Side-chain replacements in a minibinder for a bacterial cyclic nucleotide-binding protein

A tryptophan, with its broad two-ring side chain, is the most distinctive residue of the site considered here. It sits on a helix of the target, a bacterial cyclic nucleotide-binding domain-containing protein.

The target sequence, possibly one domain of that protein, is: MYEIAERTQTVSKRKGWRKMENASMLEFHADDIILKEGGTYEEMYKIISGSVAVYIRYGEKEEHLIGIYSKSKCFGETNVFSSQPSIYTVVAYGDVCLMRITKDSLEEFIRRNPRNAIDIMQNMVHTNMLMQKNIDLLLDDIYEKRDINKRRTEEMKDKIRQYRMNGFNLLGV

The starting minibinder, 71 residues long, is: MVTRKDVRLGLMVVLFYISGNDEIINRVESLSDDKSISDDDFIEEGKKIFELVKESGYDLLVADYFIENIN

Predicted complex (target, then binder):
């Protein structure tokens, strides 16, 4: 990460455009961890080339892939739009080139091209829809388990009633 | 003297700020993917892309710089 030196020095007079644009190019290779769930960051990224994989509980038994994000997508927006730790782990999916957006540069990023705000919002909606789908699947699984347990309970009650009527022991055998 | 490395970095700044303009994005990507191009041709094609950025109405200092500093 080399952005601070270029952002605060007269390098911008030599090339002008760097001073105004607070951009730094970062390159990662396959399996590099870019953001770690629970980590404290003050930045997000736009993918310039390549792809990243977005996980929760990365490396754990309950690991879950949220999705593969590729060029033009942003990630890490919760680090900049909120003060919360990263809600996911982002891993390079092959060779990837990123450019960094900080809290300080976010307004300029949007001002230079308002389409960038739309892109960030669309990415957030996409992630929200993926999380909603996962919630729906979990709820379905919970309701199926409740329905199965109801049937087991009624079957046991029926067996007890039958044994009582015949003078035998309760179903608990 | 403007180098190929400088122009490449400038084109990455273009991709950073510009979204939704397929003409510009595709030209940058095609140039970046051309592994046989000479440095002089790369720099000249880069200048044409910076000119397209300006002609498309984007106000990027990177485009102004390279338009002015590539012969």
């Amino acid at each position: 990460m080399y952005e601070i030196a270029e952002r605060t020095q007269t390098v911008s007079k030599r090339k002008g455009w760097r001073k105004m644009e607070n951009a730094s190019m970062l390159e990662f290779h396959a399996d590099d961890i870019i953001l770690k769930e629970g980590g404290t960051y003050e930045e997000m990224y736009k993918i310039i080339s390549g792809s990243v994989a977005v996980y929760i509980r990365y490396g754990e038994k309950e690991e879950h892939l949220i999705g593969i994000y590729s060029k033009s997508k942003c990630f890490g927006e919760t680090n900049v739009f909120s003060s919360q730790p990263s809600i996911y782990t982002v891993v390079a999916y092959g060779d990837v080139c990123l450019m960094r957006i900080t809290k300080d540069s976010l307004e300029e990023f949007i001002r230079r091209n308002p389409r960038n705000a739309i892109d960030i919002m669309q990415n957030m909606v996409h992630t929200n829809m993926l999380m909603q789908k996962n919630i729906d699947l979990l709820l379905d699984d919970i309701y199926e388990k409740r329905d199965i347990n109801k049937r087991r309970t009624e079957e046991m009650k029926d067996k007890i009633r039958q044994y009582r009527m015949n003078g035998f022991n309760l179903l608990g055998v | 003297m403007v180098t190929r490395k400088d122009v490449r970095l400038g084109l990455m700044v273009v991709l950073f700020y510009i979204s939704g303009n397929d003409e510009i994005i595709n030209r940058v990507e095609s140039l970046s993917d051309d592994k046989s191009i000479s440095d002089d041709d790369f720099i000249e094609e880069g200048k044409k892309i910076f000119e397209l950025v300006k002609e498309s109405g984007y106000d990027l200092l990177v485009a102004d710089y390279f338009i002015e500093n590539i012969n």

All structures and binding outcomes here are predicted by computation, and none is measured. Each candidate carries replacements in the binder and is compared with the parent sequence, the best design up to that point.

What does p.Val13Tyr do in the binder's first helix? It comes out ahead in the prediction and is carried forward. The starting design has no reliable placement on the target, whereas the new tyrosine lies against target Trp17, Glu21 and Met99 and hydrogen-bonds to the backbone of Ala23. A large ring with a polar tip probably provides an anchor that the short valine cannot.

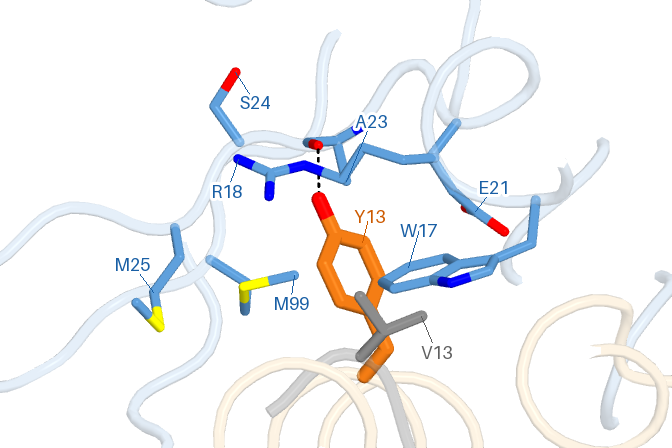
Replacement p.Val13Tyr, with the old side chain gray, the new one orange, and target residues including Trp17, Glu21, Ala23 and Met99 blue. Throughout, dashed lines are the polar contacts of just the one model drawn; some don't hold up in repeat predictions, and the text doesn't count them.

How does p.Gly10Met in helix 1 fare alongside p.Phe66Ile in helix 4? The pair scores far below the parent sequence. Binder Gly10 only grazes target Trp17 while Phe66 rests against it, and the candidate has no dependable pose. Crowding at position 10 or loss of the ring at 66 could be responsible.

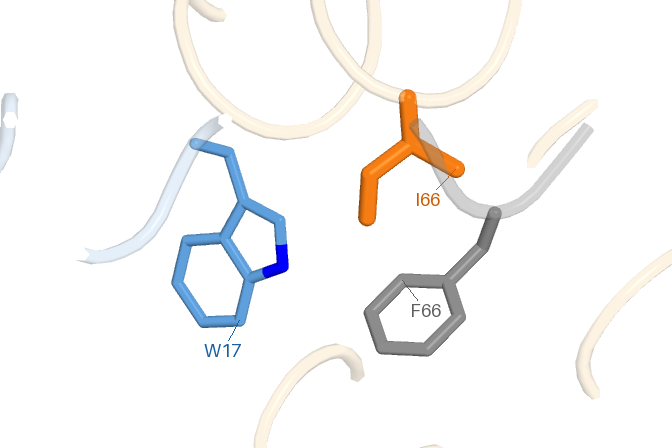
Replacement p.Phe66Ile, overlaid on the parent's pose beside target Trp17.

What about p.Met12Val in helix 1 with p.Glu29Tyr in helix 2? This combination is predicted to be strongly deleterious. In the parent sequence, Met12 touches target Met25 and Glu29 forms a salt bridge with target Lys71. With one side chain shortened and the other's charge removed, the binder cannot be placed reliably, though neither replacement can be singled out.

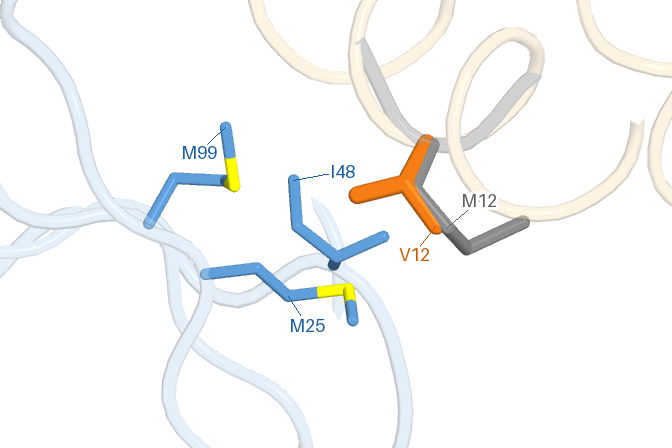
Replacement p.Met12Val on the parent's pose, with target Met25, Ile48 and Met99.

What follows from p.Leu61Pro in helix 4? The candidate scores above the parent sequence and takes its place. Leucine contacts target Trp17 and Met20, while proline keeps Met20 and exchanges Trp17 for Arg112. Proline is often comfortable at the start of a helix, and its rigid ring may steady the backbone here.

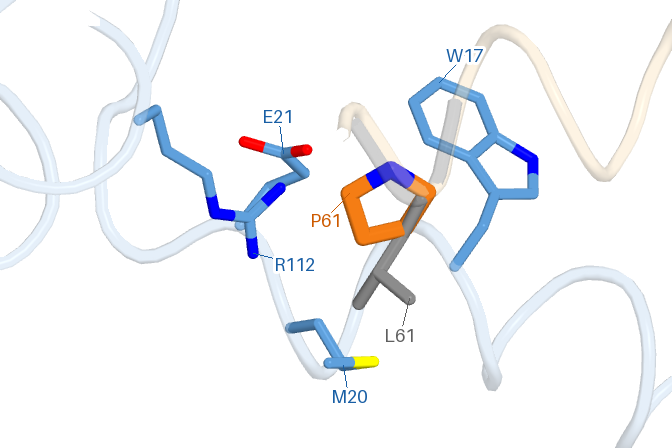
Replacement p.Leu61Pro among target Trp17, Met20, Glu21 and Arg112.

Where does p.Tyr13Ile rank when joined by p.Tyr65Glu in helix 4? It comes out far behind in the prediction. Both tyrosines lean on target Trp17, and Tyr13 also supplies the hydrogen bond to target Ala23. No convincing complex emerges without them, plausibly because the tryptophan loses aromatic neighbours.

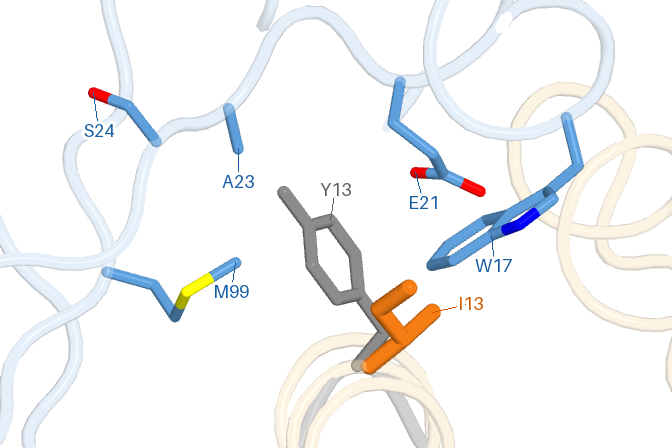
Replacement p.Tyr13Ile on the parent's pose, near target Trp17, Glu21, Ala23 and Met99.

How does p.Arg8Tyr in helix 1 compare? It is predicted to be roughly neutral, and the parent sequence keeps its arginine. Neither side chain makes a lasting contact with the target, which may be why the exchange matters little.

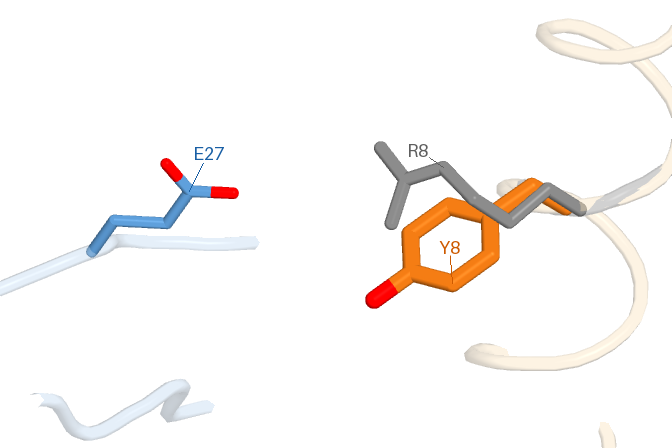
Replacement p.Arg8Tyr with target Glu27.

What is the effect of p.Tyr65Leu alone? The candidate scores far below the parent sequence. Tyrosine sits against target Trp17, but with leucine the binder's placement becomes uncertain. Hydrophobic character alone seems insufficient at this position.

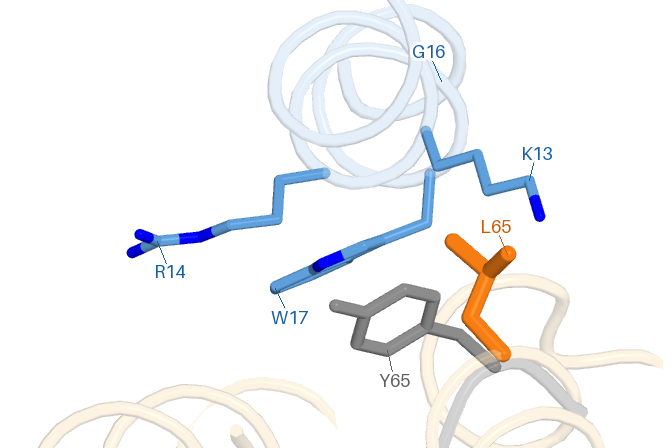
Replacement p.Tyr65Leu on the parent's pose, beside target Lys13, Arg14, Gly16 and Trp17.

And p.Tyr65Val? It too falls far behind in the prediction, with no trustworthy pose. Valine is shorter still and less suited to a helix, so it probably cannot cover target Trp17 as the tyrosine ring does.

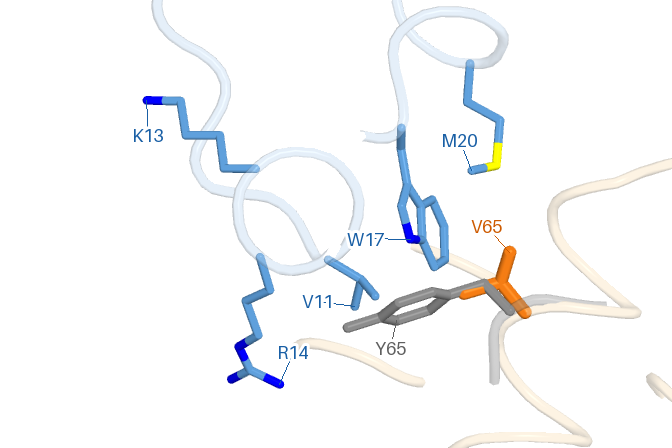
Replacement p.Tyr65Val with target Val11, Lys13, Arg14, Trp17 and Met20.

What happens when p.Tyr17Met in helix 1 accompanies p.Tyr65Phe? The predicted effect is severely deleterious. Binder Tyr17 contacts target Glu21, Phe109 and Arg112, hydrogen-bonds to Glu21, and makes backbone hydrogen bonds to Asn113 and Asn116. The candidate lacks a clear docking position despite keeping a ring at 65, the position beside target Trp17. Disturbing the Tyr17 network could explain this, so the effect of phenylalanine alone remains open.

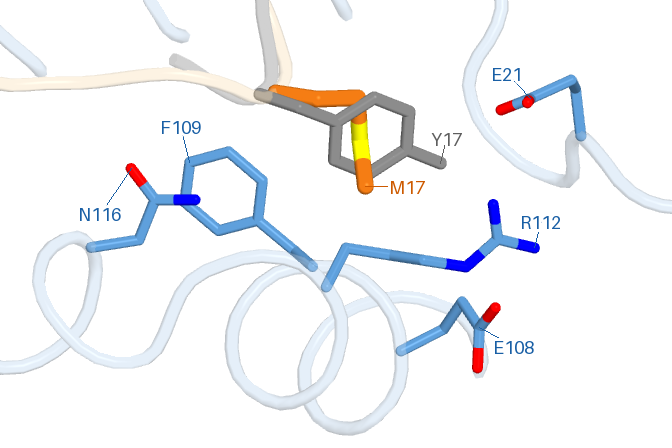
Replacement p.Tyr17Met on the parent's pose, with target Glu21, Phe109, Arg112 and Asn116.

How do p.Asp6Glu and p.Phe16Asp, both in helix 1, perform? Together they score far below the parent sequence, leaving the pose unresolved. Binder Asp6 has no consistent target partner in the parent sequence, but Phe16 nestles among target Ala23, Lys46, Ile48, Met99, Ile101 and Phe109, with a backbone hydrogen bond to Lys46. Putting a charge into that largely hydrophobic pocket is the likelier cause, although this pair does not isolate it.

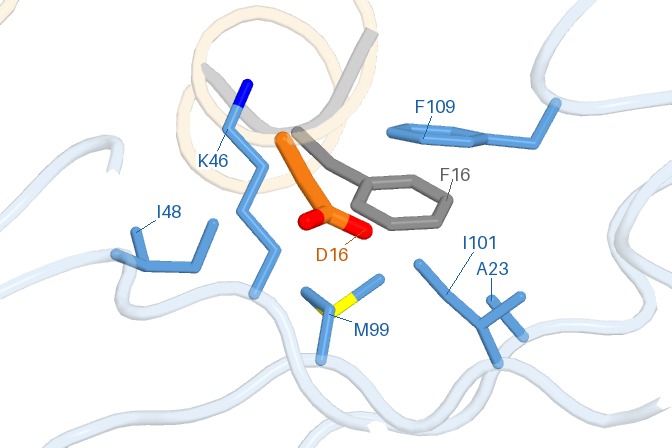
Replacement p.Phe16Asp on the parent's pose, among target Ala23, Lys46, Ile48, Met99, Ile101 and Phe109.

What comes of combining p.Pro61Ile with p.Tyr65Arg? The prediction puts this candidate far behind. It gives up the proline that meets target Met20 and Arg112 and the tyrosine that meets Trp17, and no reliable arrangement remains. The single replacements at 65 suggest that losing the tyrosine could be enough.

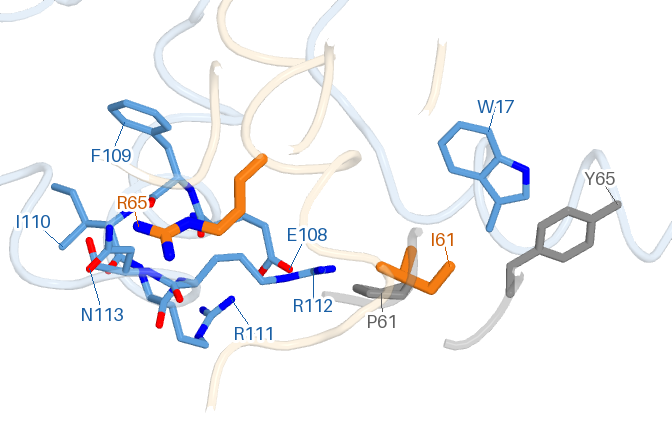
Replacements p.Pro61Ile and p.Tyr65Arg on the parent's pose, with target Trp17 and Glu108 through Asn113.

What does p.Phe16Ala do by itself? It is predicted to be highly deleterious, and the binder has no settled position. Alanine's methyl group would presumably leave empty most of the space that phenylalanine fills between target Ile48, Met99, Ile101 and Phe109.

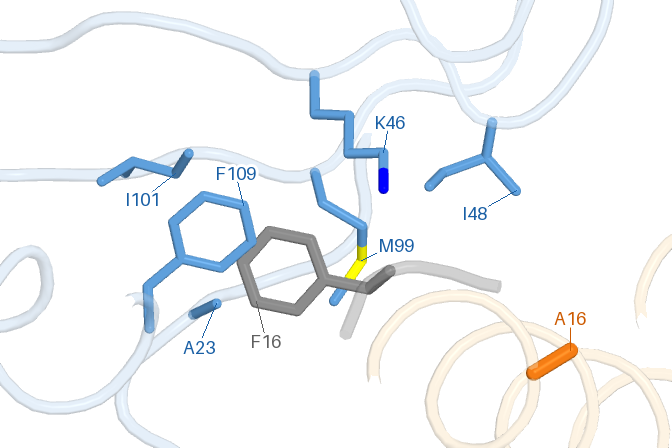
Replacement p.Phe16Ala on the parent's pose, facing target Ile48, Met99, Ile101 and Phe109.

What about a larger ring, with p.Phe16Trp? This also scores far below the parent sequence. Phenylalanine's pocket contacts give way to an uncertain pose, perhaps because tryptophan is too bulky. Taken with alanine, it suggests a pocket selective for size and shape.

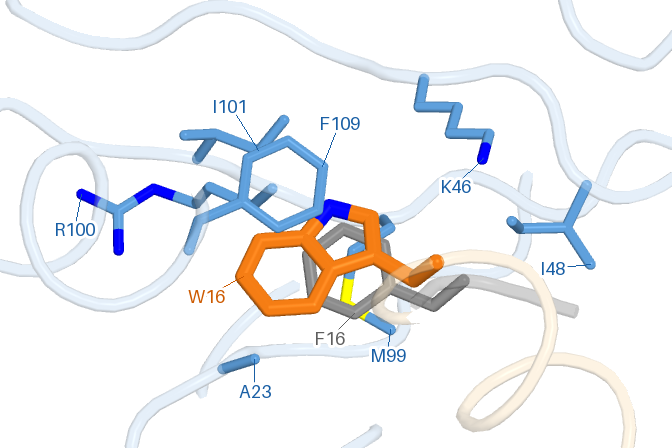
Replacement p.Phe16Trp with target Ala23, Lys46, Ile48, Met99, Ile101 and Phe109.

How does p.Glu29Met turn out? It comes out behind in the prediction and is not kept. Glutamate lies along target Lys71 and pairs with its positive charge, whereas the uncharged methionine only brushes it. The missing salt bridge is a likely explanation.

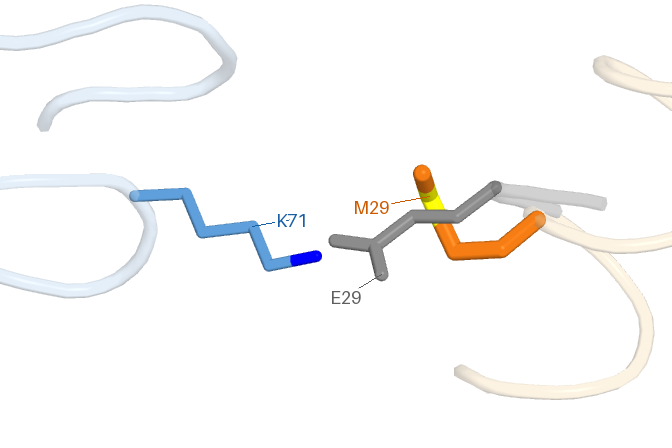
Replacement p.Glu29Met beside target Lys71.

What do p.Leu9Asp and p.Met12Lys do together in helix 1? They score far above the parent sequence, and both are kept. Asp9 retains leucine's contacts with target Trp17, Arg18 and Met25 and adds a salt bridge to Arg18. Lys12 touches target Met25 as methionine does, extends to Ile48 and Cys97, and forms a salt bridge with Glu27. Elsewhere, binder Tyr13 reaches target Met25 and binder Asp59 pairs with target Arg112, although binder Lys5 comes near the like charge of target Arg18. Matching charges while preserving packing probably explains the gain, but each replacement's share is unknown.

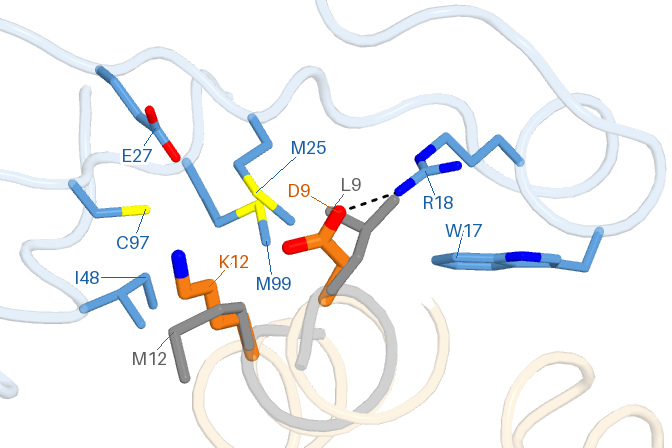
Replacements p.Leu9Asp and p.Met12Lys with target Trp17, Arg18, Met25, Glu27, Ile48 and Cys97.

The best design overall carries p.Leu9Asp, p.Met12Lys, p.Val13Tyr and p.Leu61Pro. It has a confidently predicted interface and scores far above the start.

Its sequence is: MVTRKDVRDGLKYVLFYISGNDEIINRVESLSDDKSISDDDFIEEGKKIFELVKESGYDLPVADYFIENIN

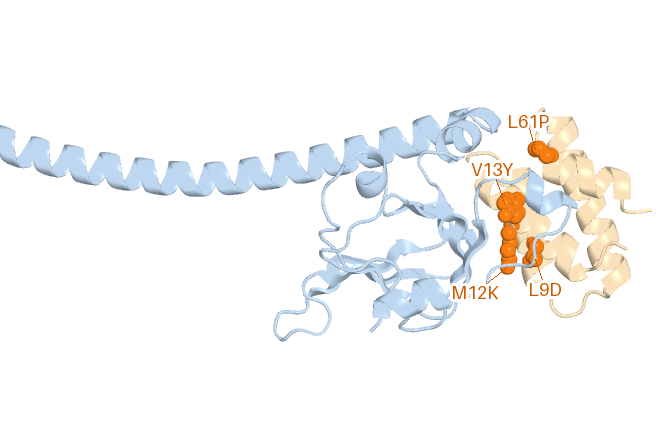
The whole final complex, with the target pale blue, the binder pale orange, and side chains that differ from the start as orange spheres.

What, then, does this target want from a binder? The predictions favor an aromatic core: phenylalanine at binder position 16 for the hydrophobic pocket, tyrosine at 13 for packing and a hydrogen bond to the target backbone, and tyrosine at 65 against target Trp17. Binder Tyr17 and Phe66 also belong to the modelled interface, though neither is tested alone, and proline is preferred to leucine at 61.

Around that core, the predictions favor complementary charges, with binder Asp9, Lys12 and Glu29 facing target Arg18, Glu27 and Lys71, respectively. They argue against a much smaller or larger side chain at 16, an aliphatic one at 65, and loss of the negative charge at 29.